# A nanobody against a Shewanella DUF3024 protein

The target was a DUF3024 domain-containing protein from an unclassified Shewanella, possibly just one domain of it. Its binding site spanned helices, strands and loops, mixing nonpolar side chains such as Phe18, Leu32 and Phe114 with the charges of Glu47, Arg49 and Asp111.

Target sequence: MAISEFEIKRCEKELDKFIDEHRPPVHVRDQLDISYQIENQSVVLFEIRANFRNPSEKLDIPIAKATYVKTQKVWKIYWQKSDLKWHVYEPVATVKHLEDFLNVVGQNEYDCFFS

The binder was a 121-residue nanobody (VHH) that used all three of its CDR loops.

Starting binder: QVQLQESGGGLVQAGGSLRLSCAASRSIFRGFLMNWYRQPPGMQRELVATIGRFGETRYADSVKGRFTISRDRARNTVYLQMNSLKPEDTGVYYCNAVPLLVRKGEEPEYWGQGTQVTVSS

The two are predicted to dock like this:
């Protein structure tokens, strides 16, 4: 079941704050930035970088994903490995709140989210 | 925290070559954008070259075709190979590291001390 419109706006507030606190300095944002998307029951964080072969084009590279499991009332945390598949983030597989997911990514304690 | 140390600068005649090195105190390939900047005498600091975490490179038009940025993962080092040097390339060259995600309590970017490059005519 998809995240409700009201819950989406609350997630966007938390995500906007995370982006503002963690994004690269303004002067490099043409080359490197971060963003998010909310899709169904998932929040996905992206690296945005310029396509060096076509600099007017941007590339969105997934960093981390949290999927809400309504029956368990938890967010499952995933990261994307070099195989371009989502894998459970074993150091912290689930969290109760979206904010906890964002803190886990922001700390990046095991350097997984940019492998 | 990341500490950056440049080396390889010096005096060289026009048409010559130099290779600058930027050694990092820890791995710089996990979520960092690496840059070389230069500050010509009496001018503002300007971007020279960029290498991203996937190895993608970008250059200022004034150095394209003459300069090459590269990296050595084993040595945590970024290089700037400078060929066909011109007097206009004279300046202090700075290594810069920018994390994709700025961690709480950490610097938004890191700079080396700079290394002087002087190209004589």
């Amino acid at each position: 079941m998809a995240i409700s419109e009201f819950e989406i706006k609350r997630c966007e507030k938390e995500l906007d704050k995370f982006i503002d606190e963690h994004r690269p300095p303004v002067h490099v944002r043409d080359q490197l930035d971060i963003s998010y998307q909310i899709e169904n029951q998932s929040v996905v964080l992206f690296e945005i970088r310029a396509n060096f072969r076509n600099p007017s084009e941007k590339l969105d590279i997934p960093i981390a994903k949290a999927t809400y499991v309504k029956t368990q009332k938890v967010w499952k945390i995933y990261w994307q490995k070099s195989d371009l598949k989502w894998h459970v983030y074993e150091p912290v597989a689930t969290v109760k709140h979206l904010e906890d997911f964002l803190n886990v990514v922001g700390q990046n304690e095991y350097d997984c989210f940019f492998s | 925290q990341v500490q950056l140390q440049e080396s390889g600068g010096g005096l060289v005649q026009a048409g010559g070559s130099l290779r600058l090195s930027c050694a990092a105190s820890r791995s710089i390939f996990r979520g960092f954008l690496m840059n070389w900047y230069r500050q010509p005498p009496g001018m503002q600091r300007e971007l020279v070259a960029t290498i991203g975490r996937f190895g993608e490179t970008r250059y200022a038009d004034s150095v394209k075709g003459r300069f090459t940025i590269s990296r050595d993962r084993a040595r945590n080092t970024v290089y700037l190979q400078m060929n066909s040097l011109k007097p206009e390339d004279t300046g202090v060259y700075y290594c810069n590291a920018v994390p994709l995600l700025v961690r709480k309590g950490e610097e938004p970017e890191y700079w080396g001390q700079g290394t002087q490059v002087t190209v004589s005519s």

All structures and binding effects here are model predictions, not experimental findings. Numbering runs sequentially along each chain rather than following an antibody scheme. Each mutant was made from, and compared with, the running best, and every mutated position belongs to the binder.

## Methionine in place of Arg53, leucine in place of Thr57, isoleucine in place of Val98

Predicted binding deteriorated after these mutations. In CDR2, Arg53 had formed a salt bridge with target Glu47 and had both packed against target Phe114 and hydrogen-bonded to its backbone. Methionine, long but uncharged, only grazed them. Positions 57 and 98 kept their contacts, making the missing arginine the likeliest cause.

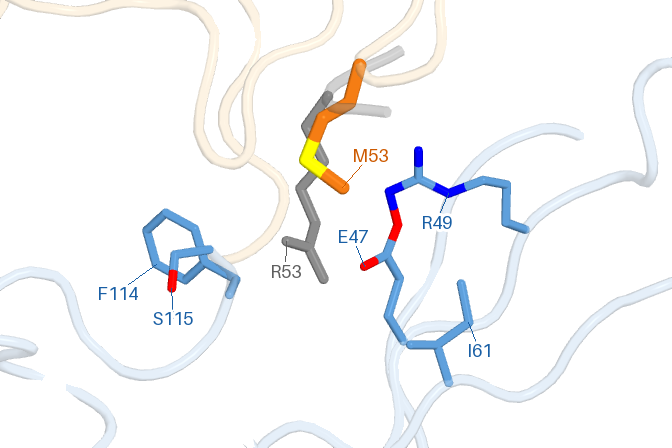
Methionine in place of Arg53 near target Glu47 and Phe114, with the old side chain gray, the new one orange and target residues blue. In every panel, a dashed line is a polar contact in that particular model; the text counts only contacts that most of the models share.

## Glutamine in place of Asn35, valine in place of Leu100, proline in place of Lys104

The bottom line was improved predicted binding, and all three were carried forward. The longer Gln35 in CDR1 hydrogen-bonded to target Gln31, where asparagine had made no steady contact. In CDR3, Val100 gave up target Ile34 but kept Leu32, Glu47 and Phe114, while Pro104 rested on target His22, which lysine had only brushed. Any of these could have helped.

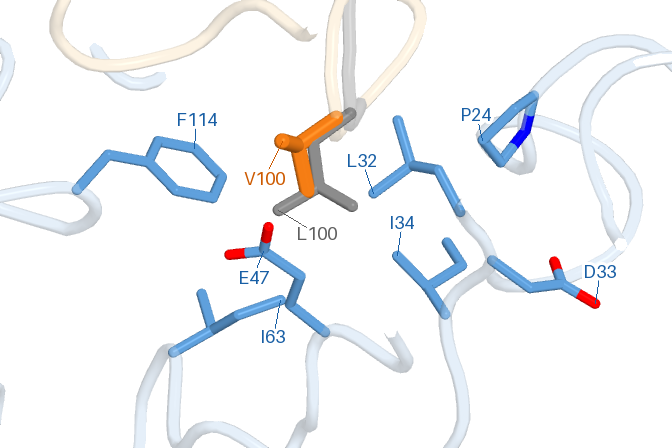
Valine in place of Leu100 beside target Leu32, Ile34, Glu47 and Phe114.

## Leucine in place of Pro99, phenylalanine in place of Pro104

When these were introduced, predicted binding was greatly weakened, and no reliable complex emerged. Pro99 had lain lightly against target Pro24 and Leu32, and Pro104 against His22. Proline restricts the backbone, so replacing both may have loosened CDR3 while adding bulk.

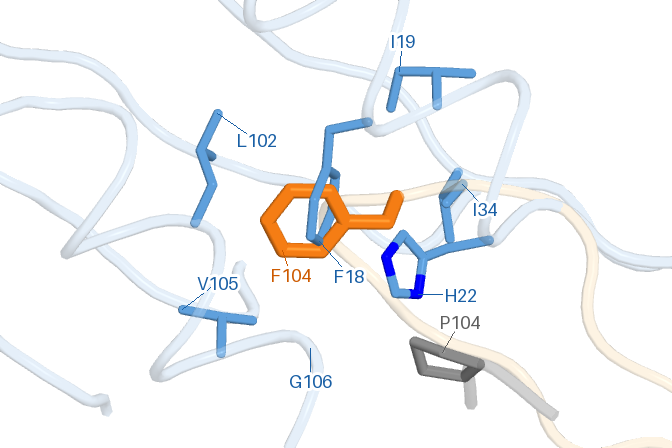
Phenylalanine in place of Pro104, laid onto the earlier design's pose near target Phe18 and His22.

## Serine in place of Arg30, isoleucine in place of Leu101

This pair produced essentially unaltered predicted binding and was not kept. Ser30 in CDR1 exchanged arginine's packing and backbone hydrogen bond at target Asp111 for contact with Phe114. Ile101 kept target Phe18 and Phe114, trading Ile34 and Val105 for His22 and Ile63. This largely nonpolar pocket apparently accepted either isomer.

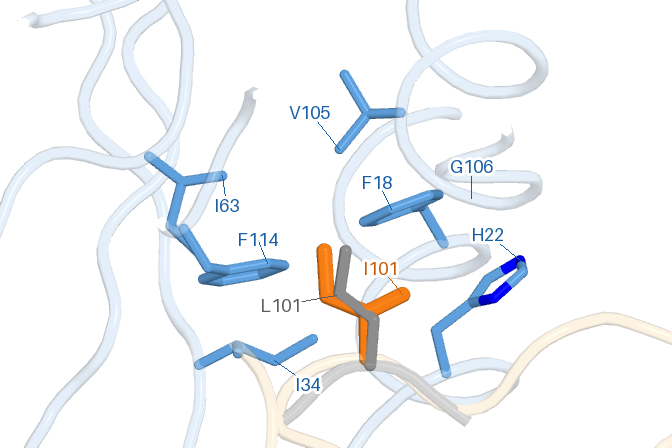
Isoleucine in place of Leu101 among target Phe18, His22, Ile63 and Phe114.

## Serine in place of Arg53, histidine in place of Leu101

Swapped into the running best, these sharply impaired predicted binding. Ser53 hydrogen-bonded to target Arg49 but lost the Glu47 salt bridge and the backbone bonds to Phe114 and Ser115. The polar His101 bonded to the backbone of target Gly106 and left Phe18, Ile34 and Val105. The new hydrogen bonds seemed poor compensation for lost charge pairing and nonpolar packing.

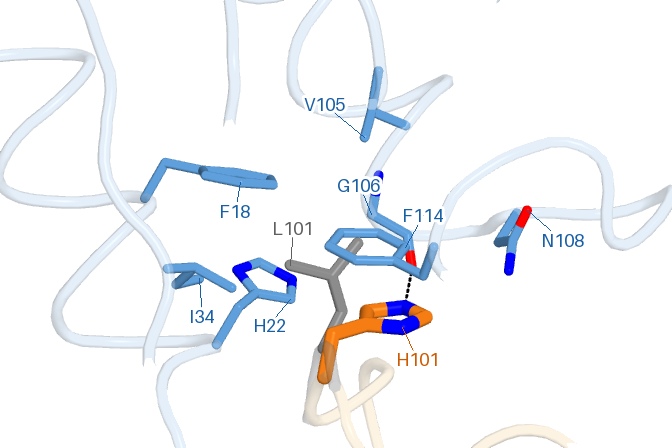
Histidine in place of Leu101 near target Phe18, His22, Gly106 and Phe114.

## Aspartate in place of Gln35, asparagine in place of Arg58, phenylalanine in place of Val100

Modelled binding deteriorated greatly after these mutations. Asp35 lost the hydrogen bond to target Gln31, while Asn58 in CDR2 gained packing on target Phe52. Phe100 touched the same residues as valine, but neighboring Leu101 lost target Ile34. Crowding by the ring or the new negative charge could have been responsible.

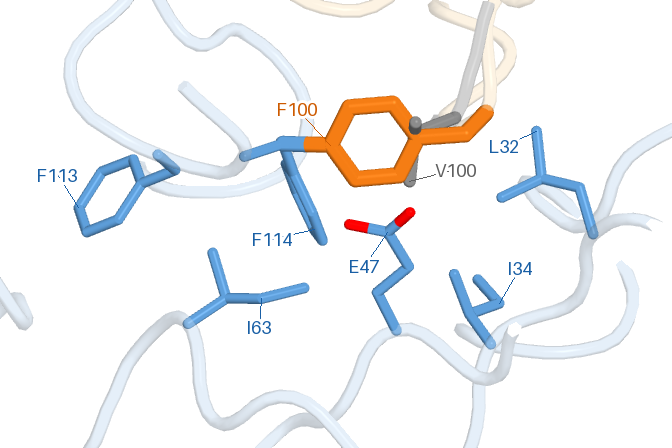
Phenylalanine in place of Val100 beside target Leu32, Glu47 and Phe114.

## Glycine in place of Arg53, lysine in place of Glu56, methionine in place of Leu101, glutamine in place of Glu109

The net result was far poorer predicted binding, with no dependable pose. Glycine removed the partner of target Glu47, and lysine reversed the charge that had paired with target Arg49. These CDR2 changes probably outweighed the milder ones at the nonpolar pocket (101) and target His27 (109).

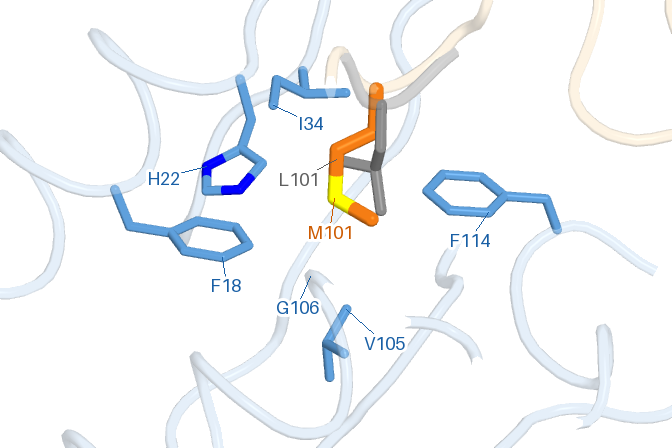
Methionine in place of Leu101 near target Phe18, Ile34, Val105 and Phe114.

## Tyrosine in place of Arg30, glutamine in place of Glu56

With these introduced, predicted binding was weakened. Tyr30 lay against target Ser115 instead of Asp111. Gln56 still packed on target Phe52 and touched Arg49, but a neutral amide cannot form a salt bridge. Since Arg30 had already been replaced without evident cost, the lost negative charge was the stronger suspect.

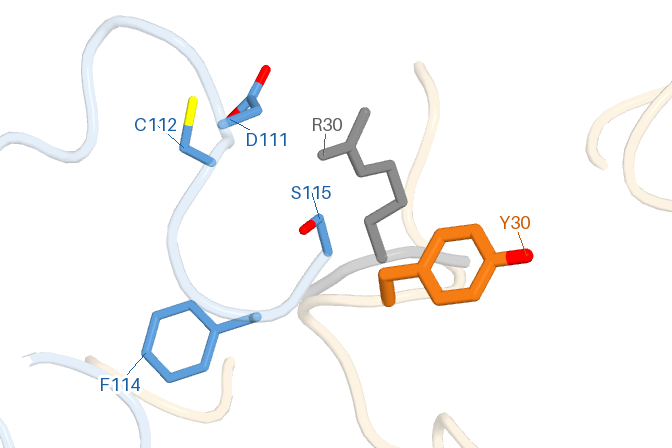
Tyrosine in place of Arg30 near target Asp111 and Ser115.

## Methionine in place of Arg53, lysine in place of Glu56

What this pair produced was much weaker predicted binding and no credible complex. Target Glu47 lost its partner, and target Arg49 was offered a like charge. Met53 had appeared in a milder setback before, suggesting that the reversal at 56 added to the damage.

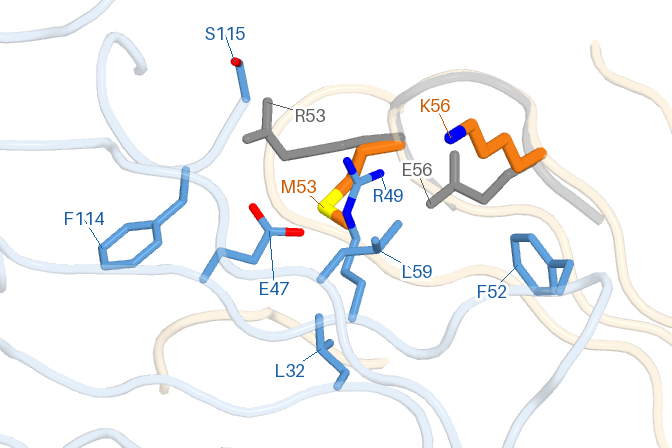
Methionine in place of Arg53 and lysine in place of Glu56 near target Glu47, Arg49 and Phe52.

## Isoleucine in place of Phe54, valine in place of Arg103

Swapped in, these scarcely altered predicted binding and were not retained. Ile54 in CDR2 kept target Ile61 but lost Arg49, against which binder Glu56 now packed. Val103 in CDR3 gave up arginine's hydrogen bond to the backbone of target Gln107. Neither original side chain appeared essential.

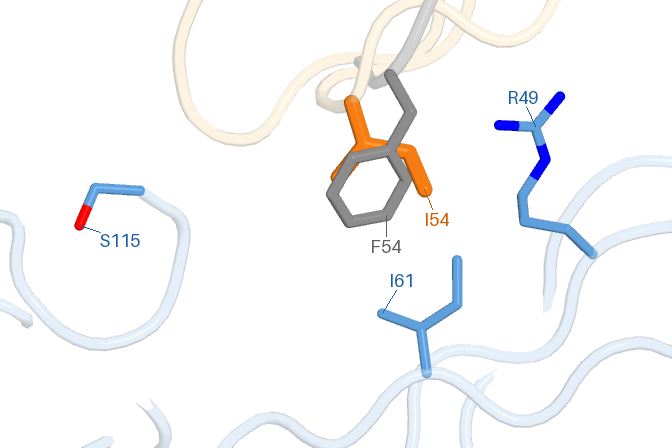
Isoleucine in place of Phe54 beside target Arg49 and Ile61.

## Proline in place of Arg30, serine in place of Glu56, aspartate in place of Pro99, glutamine in place of Glu109

Computed binding deteriorated severely, and the binder could not be placed with confidence. Short, neutral Ser56 could not replace the salt bridge to target Arg49, and Asp99 brought a charge to a position near target Pro24 and Leu32. The changes facing target Asp111 (30) and His27 (109) may also have contributed.

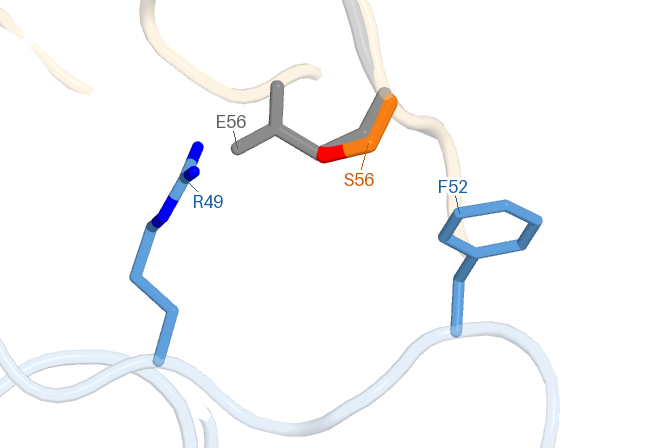
Serine in place of Glu56, laid onto the earlier design's pose near target Arg49 and Phe52.

## Asparagine in place of Gln35, tyrosine in place of Arg53, leucine in place of Phe54

The upshot was poorer predicted binding. Tyr53 packed on target Phe114 and hydrogen-bonded to Glu47, but lacked arginine's charge and backbone bonds, so it was probably only a partial substitute. Asn35 lost target Gln31, and Leu54 only skimmed target Arg49 and Ile61.

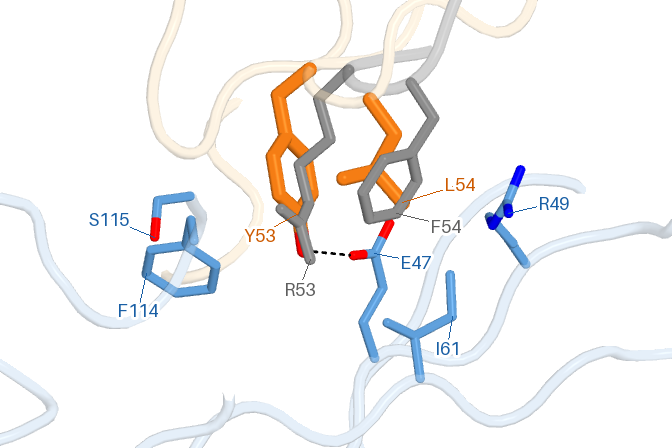
Tyrosine in place of Arg53 and leucine in place of Phe54 near target Glu47, Arg49, Ile61 and Phe114.

## Glycine in place of Leu33, glycine in place of Arg103

When these were introduced, predicted binding was greatly weakened and no trustworthy pose remained. Leu33 in CDR1 had packed against target Leu32. Because valine had been tolerated at 103, losing that leucine contact, or the flexibility glycine adds, explained the result better than losing the arginine's bond to target Gln107.

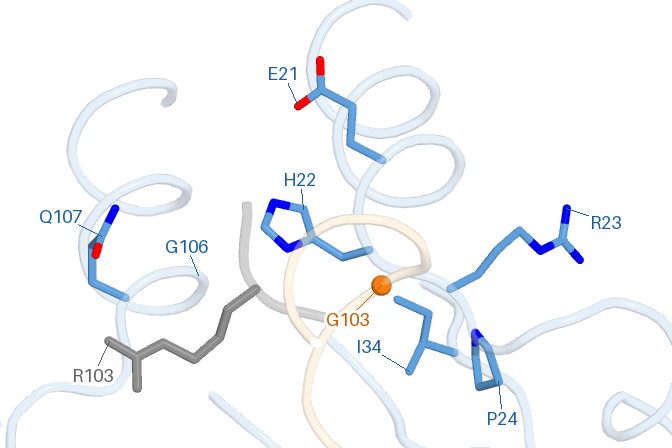
Glycine in place of Arg103, laid onto the earlier design's pose near target His22 and Gln107.

## Tryptophan in place of Gly31, histidine in place of Arg53, tyrosine in place of Arg58, valine in place of Pro108

These produced far weaker predicted binding, without a convincing complex. Gly31 in CDR1 had just touched target Phe114, perhaps leaving no room for tryptophan. Histidine, shorter than arginine and mostly neutral, was an unlikely partner for target Glu47. The effects at 58, near target Phe52, and 108, on target Pro25, could not be separated out.

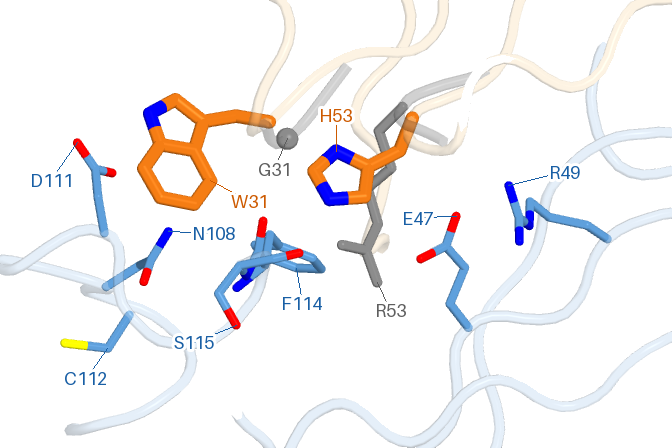
Tryptophan in place of Gly31 and histidine in place of Arg53, laid onto the earlier design's pose near target Glu47 and Phe114.

## Serine in place of Arg30, glutamine in place of Arg58, proline in place of Val102, serine in place of Pro108

Swapped into the running best, these boosted predicted binding and were all carried forward. Ser30 and Gln58 made only glancing contacts, and Ser108 still packed on target Pro25. Pro102 stayed against target His22 but lost valine's backbone hydrogen bonds to it. Elsewhere, binder Arg103 gained a bond to the backbone of target Asn108, while the bonds to target Gln31 disappeared. The contacts did not readily explain the gain, though proline may have stiffened CDR3 in a useful shape.

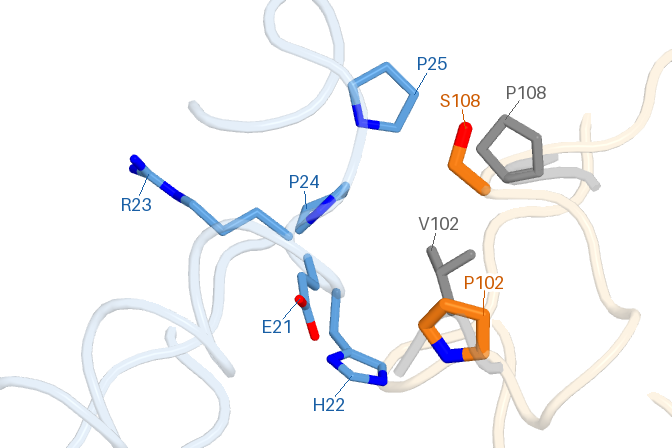
Proline in place of Val102 and serine in place of Pro108 near target His22 and Pro25.

## Serine in place of Gly52, isoleucine in place of Leu101

Predicted binding improved after this pair, and both were kept. Ser52 in CDR2 packed against target Phe52, whereas glycine had only brushed target Arg49. Ile101 held target Phe18, His22 and Phe114 and exchanged Val105 for Ile34. Isoleucine had earlier been part of a neutral mutant, so the gain may have come from serine or from the altered CDR3 surroundings.

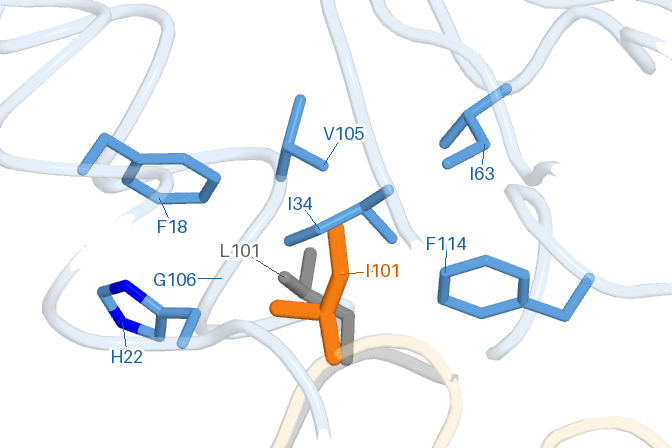
Isoleucine in place of Leu101 among target Phe18, His22, Ile34 and Phe114.

## Valine in place of Arg53, tyrosine in place of Glu56

The bottom line was much poorer predicted binding, with no reliable pose. Neither replacement was charged, so the salt bridges to target Glu47 and Arg49 could not form. Any packing they offered apparently could not compensate.

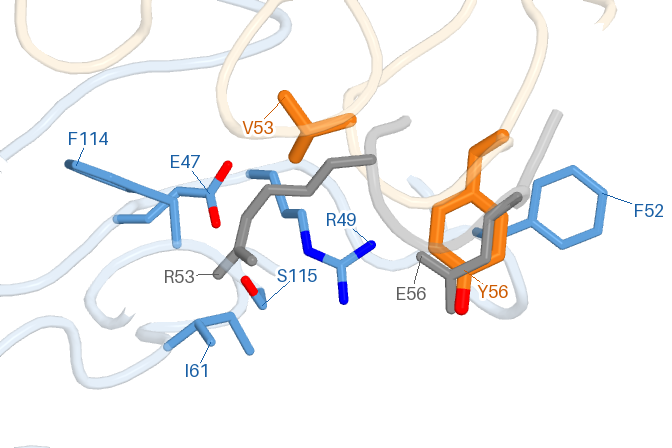
Valine in place of Arg53 and tyrosine in place of Glu56 near target Glu47, Arg49 and Phe52.

## Phenylalanine in place of Ser30, arginine in place of Ser52, leucine in place of Ile101, leucine in place of Glu109

With these introduced, predicted binding was severely weakened and the pose became uncertain. Leucine had served at 101 before, so suspicion fell on the others. Phe30 added bulk near target Phe114, Arg52 brought bulk and positive charge toward target Phe52 and Arg49, and Leu109 could not reproduce glutamate's hydrogen bond to target His27.

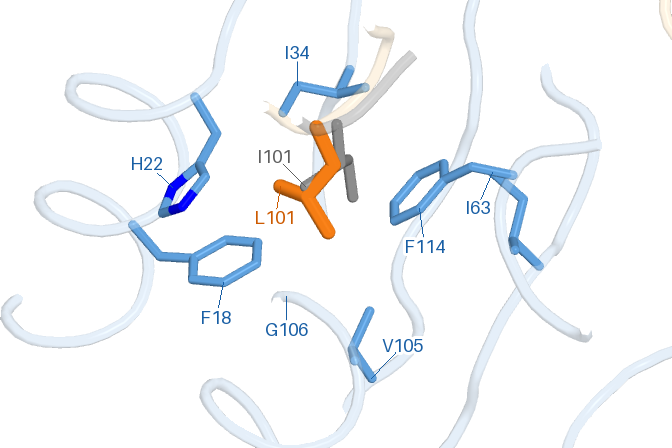
Leucine in place of Ile101 near target Phe18, His22, Ile34 and Phe114.

## Leucine in place of Phe54, arginine in place of Glu56, asparagine in place of Glu109

What these produced was much weaker predicted binding. Arg56 still packed on target Phe52 but set its positive charge close to target Arg49, probably turning attraction into repulsion. Leu54 made little contact with target Arg49 or Ile61. Asn109 kept target Pro25 but lost His27, as did the binder's framework residue Trp111.

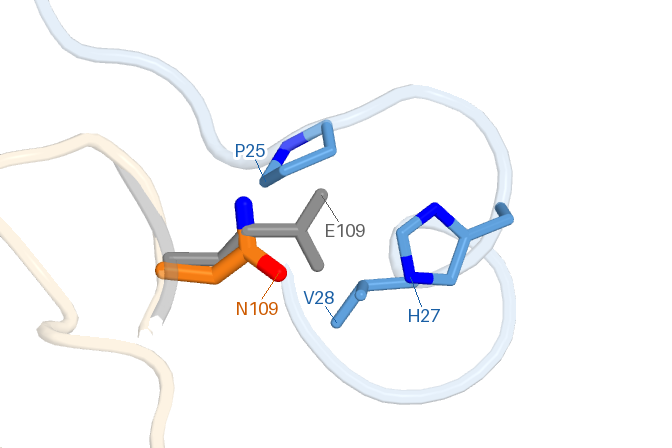
Asparagine in place of Glu109 near target Pro25, His27 and Val28.

## The overall best design

The best design was the mutant that introduced Ser52 and Ile101, which also inherited Ser30, Gln35, Gln58, Val100, Pro102, Pro104 and Ser108. Its predicted binding was far better than the starting binder's, and its interface was modelled with confidence.

Final binder: QVQLQESGGGLVQAGGSLRLSCAASRSIFSGFLMQWYRQPPGMQRELVATISRFGETQYADSVKGRFTISRDRARNTVYLQMNSLKPEDTGVYYCNAVPVIPRPGEESEYWGQGTQVTVSS

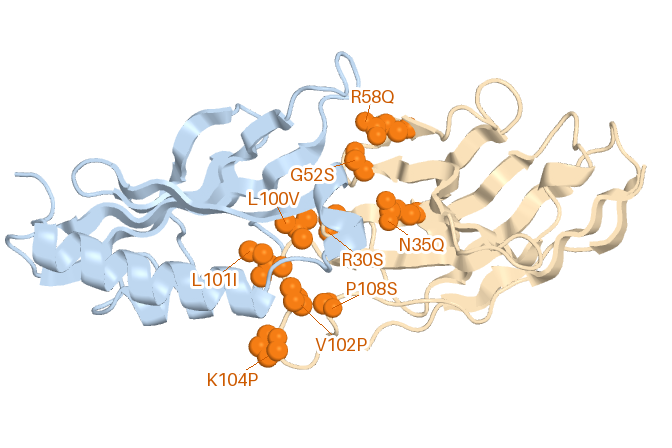
The whole final complex, with the target pale blue, the binder pale orange and side chains that differ from the start as orange spheres.

## What this target wants from a binder

The predictions favored complementary charges in CDR2: Arg53 against target Glu47 and Phe114, and Glu56 against target Arg49. Every mutant that replaced either fared worse, although none changed one alone.

They also favored medium-sized aliphatic side chains in CDR3, with valine at 100 against target Leu32 and Phe114, and isoleucine or leucine at 101 in the pocket around target Phe18. Prolines at 99, 102 and 104, leucine at 33, serine at 52 and glutamate at 109, facing target His27, belonged to the best design, though their individual contributions remained uncertain. Positions 30, 54 and 103 tolerated some substitutions.

The predictions argued most clearly against removing either CDR2 salt bridge or putting a positive charge opposite target Arg49. More tentatively, they disfavored a polar side chain at 101, large rings at 31, 100 and 104, and glycine at 33.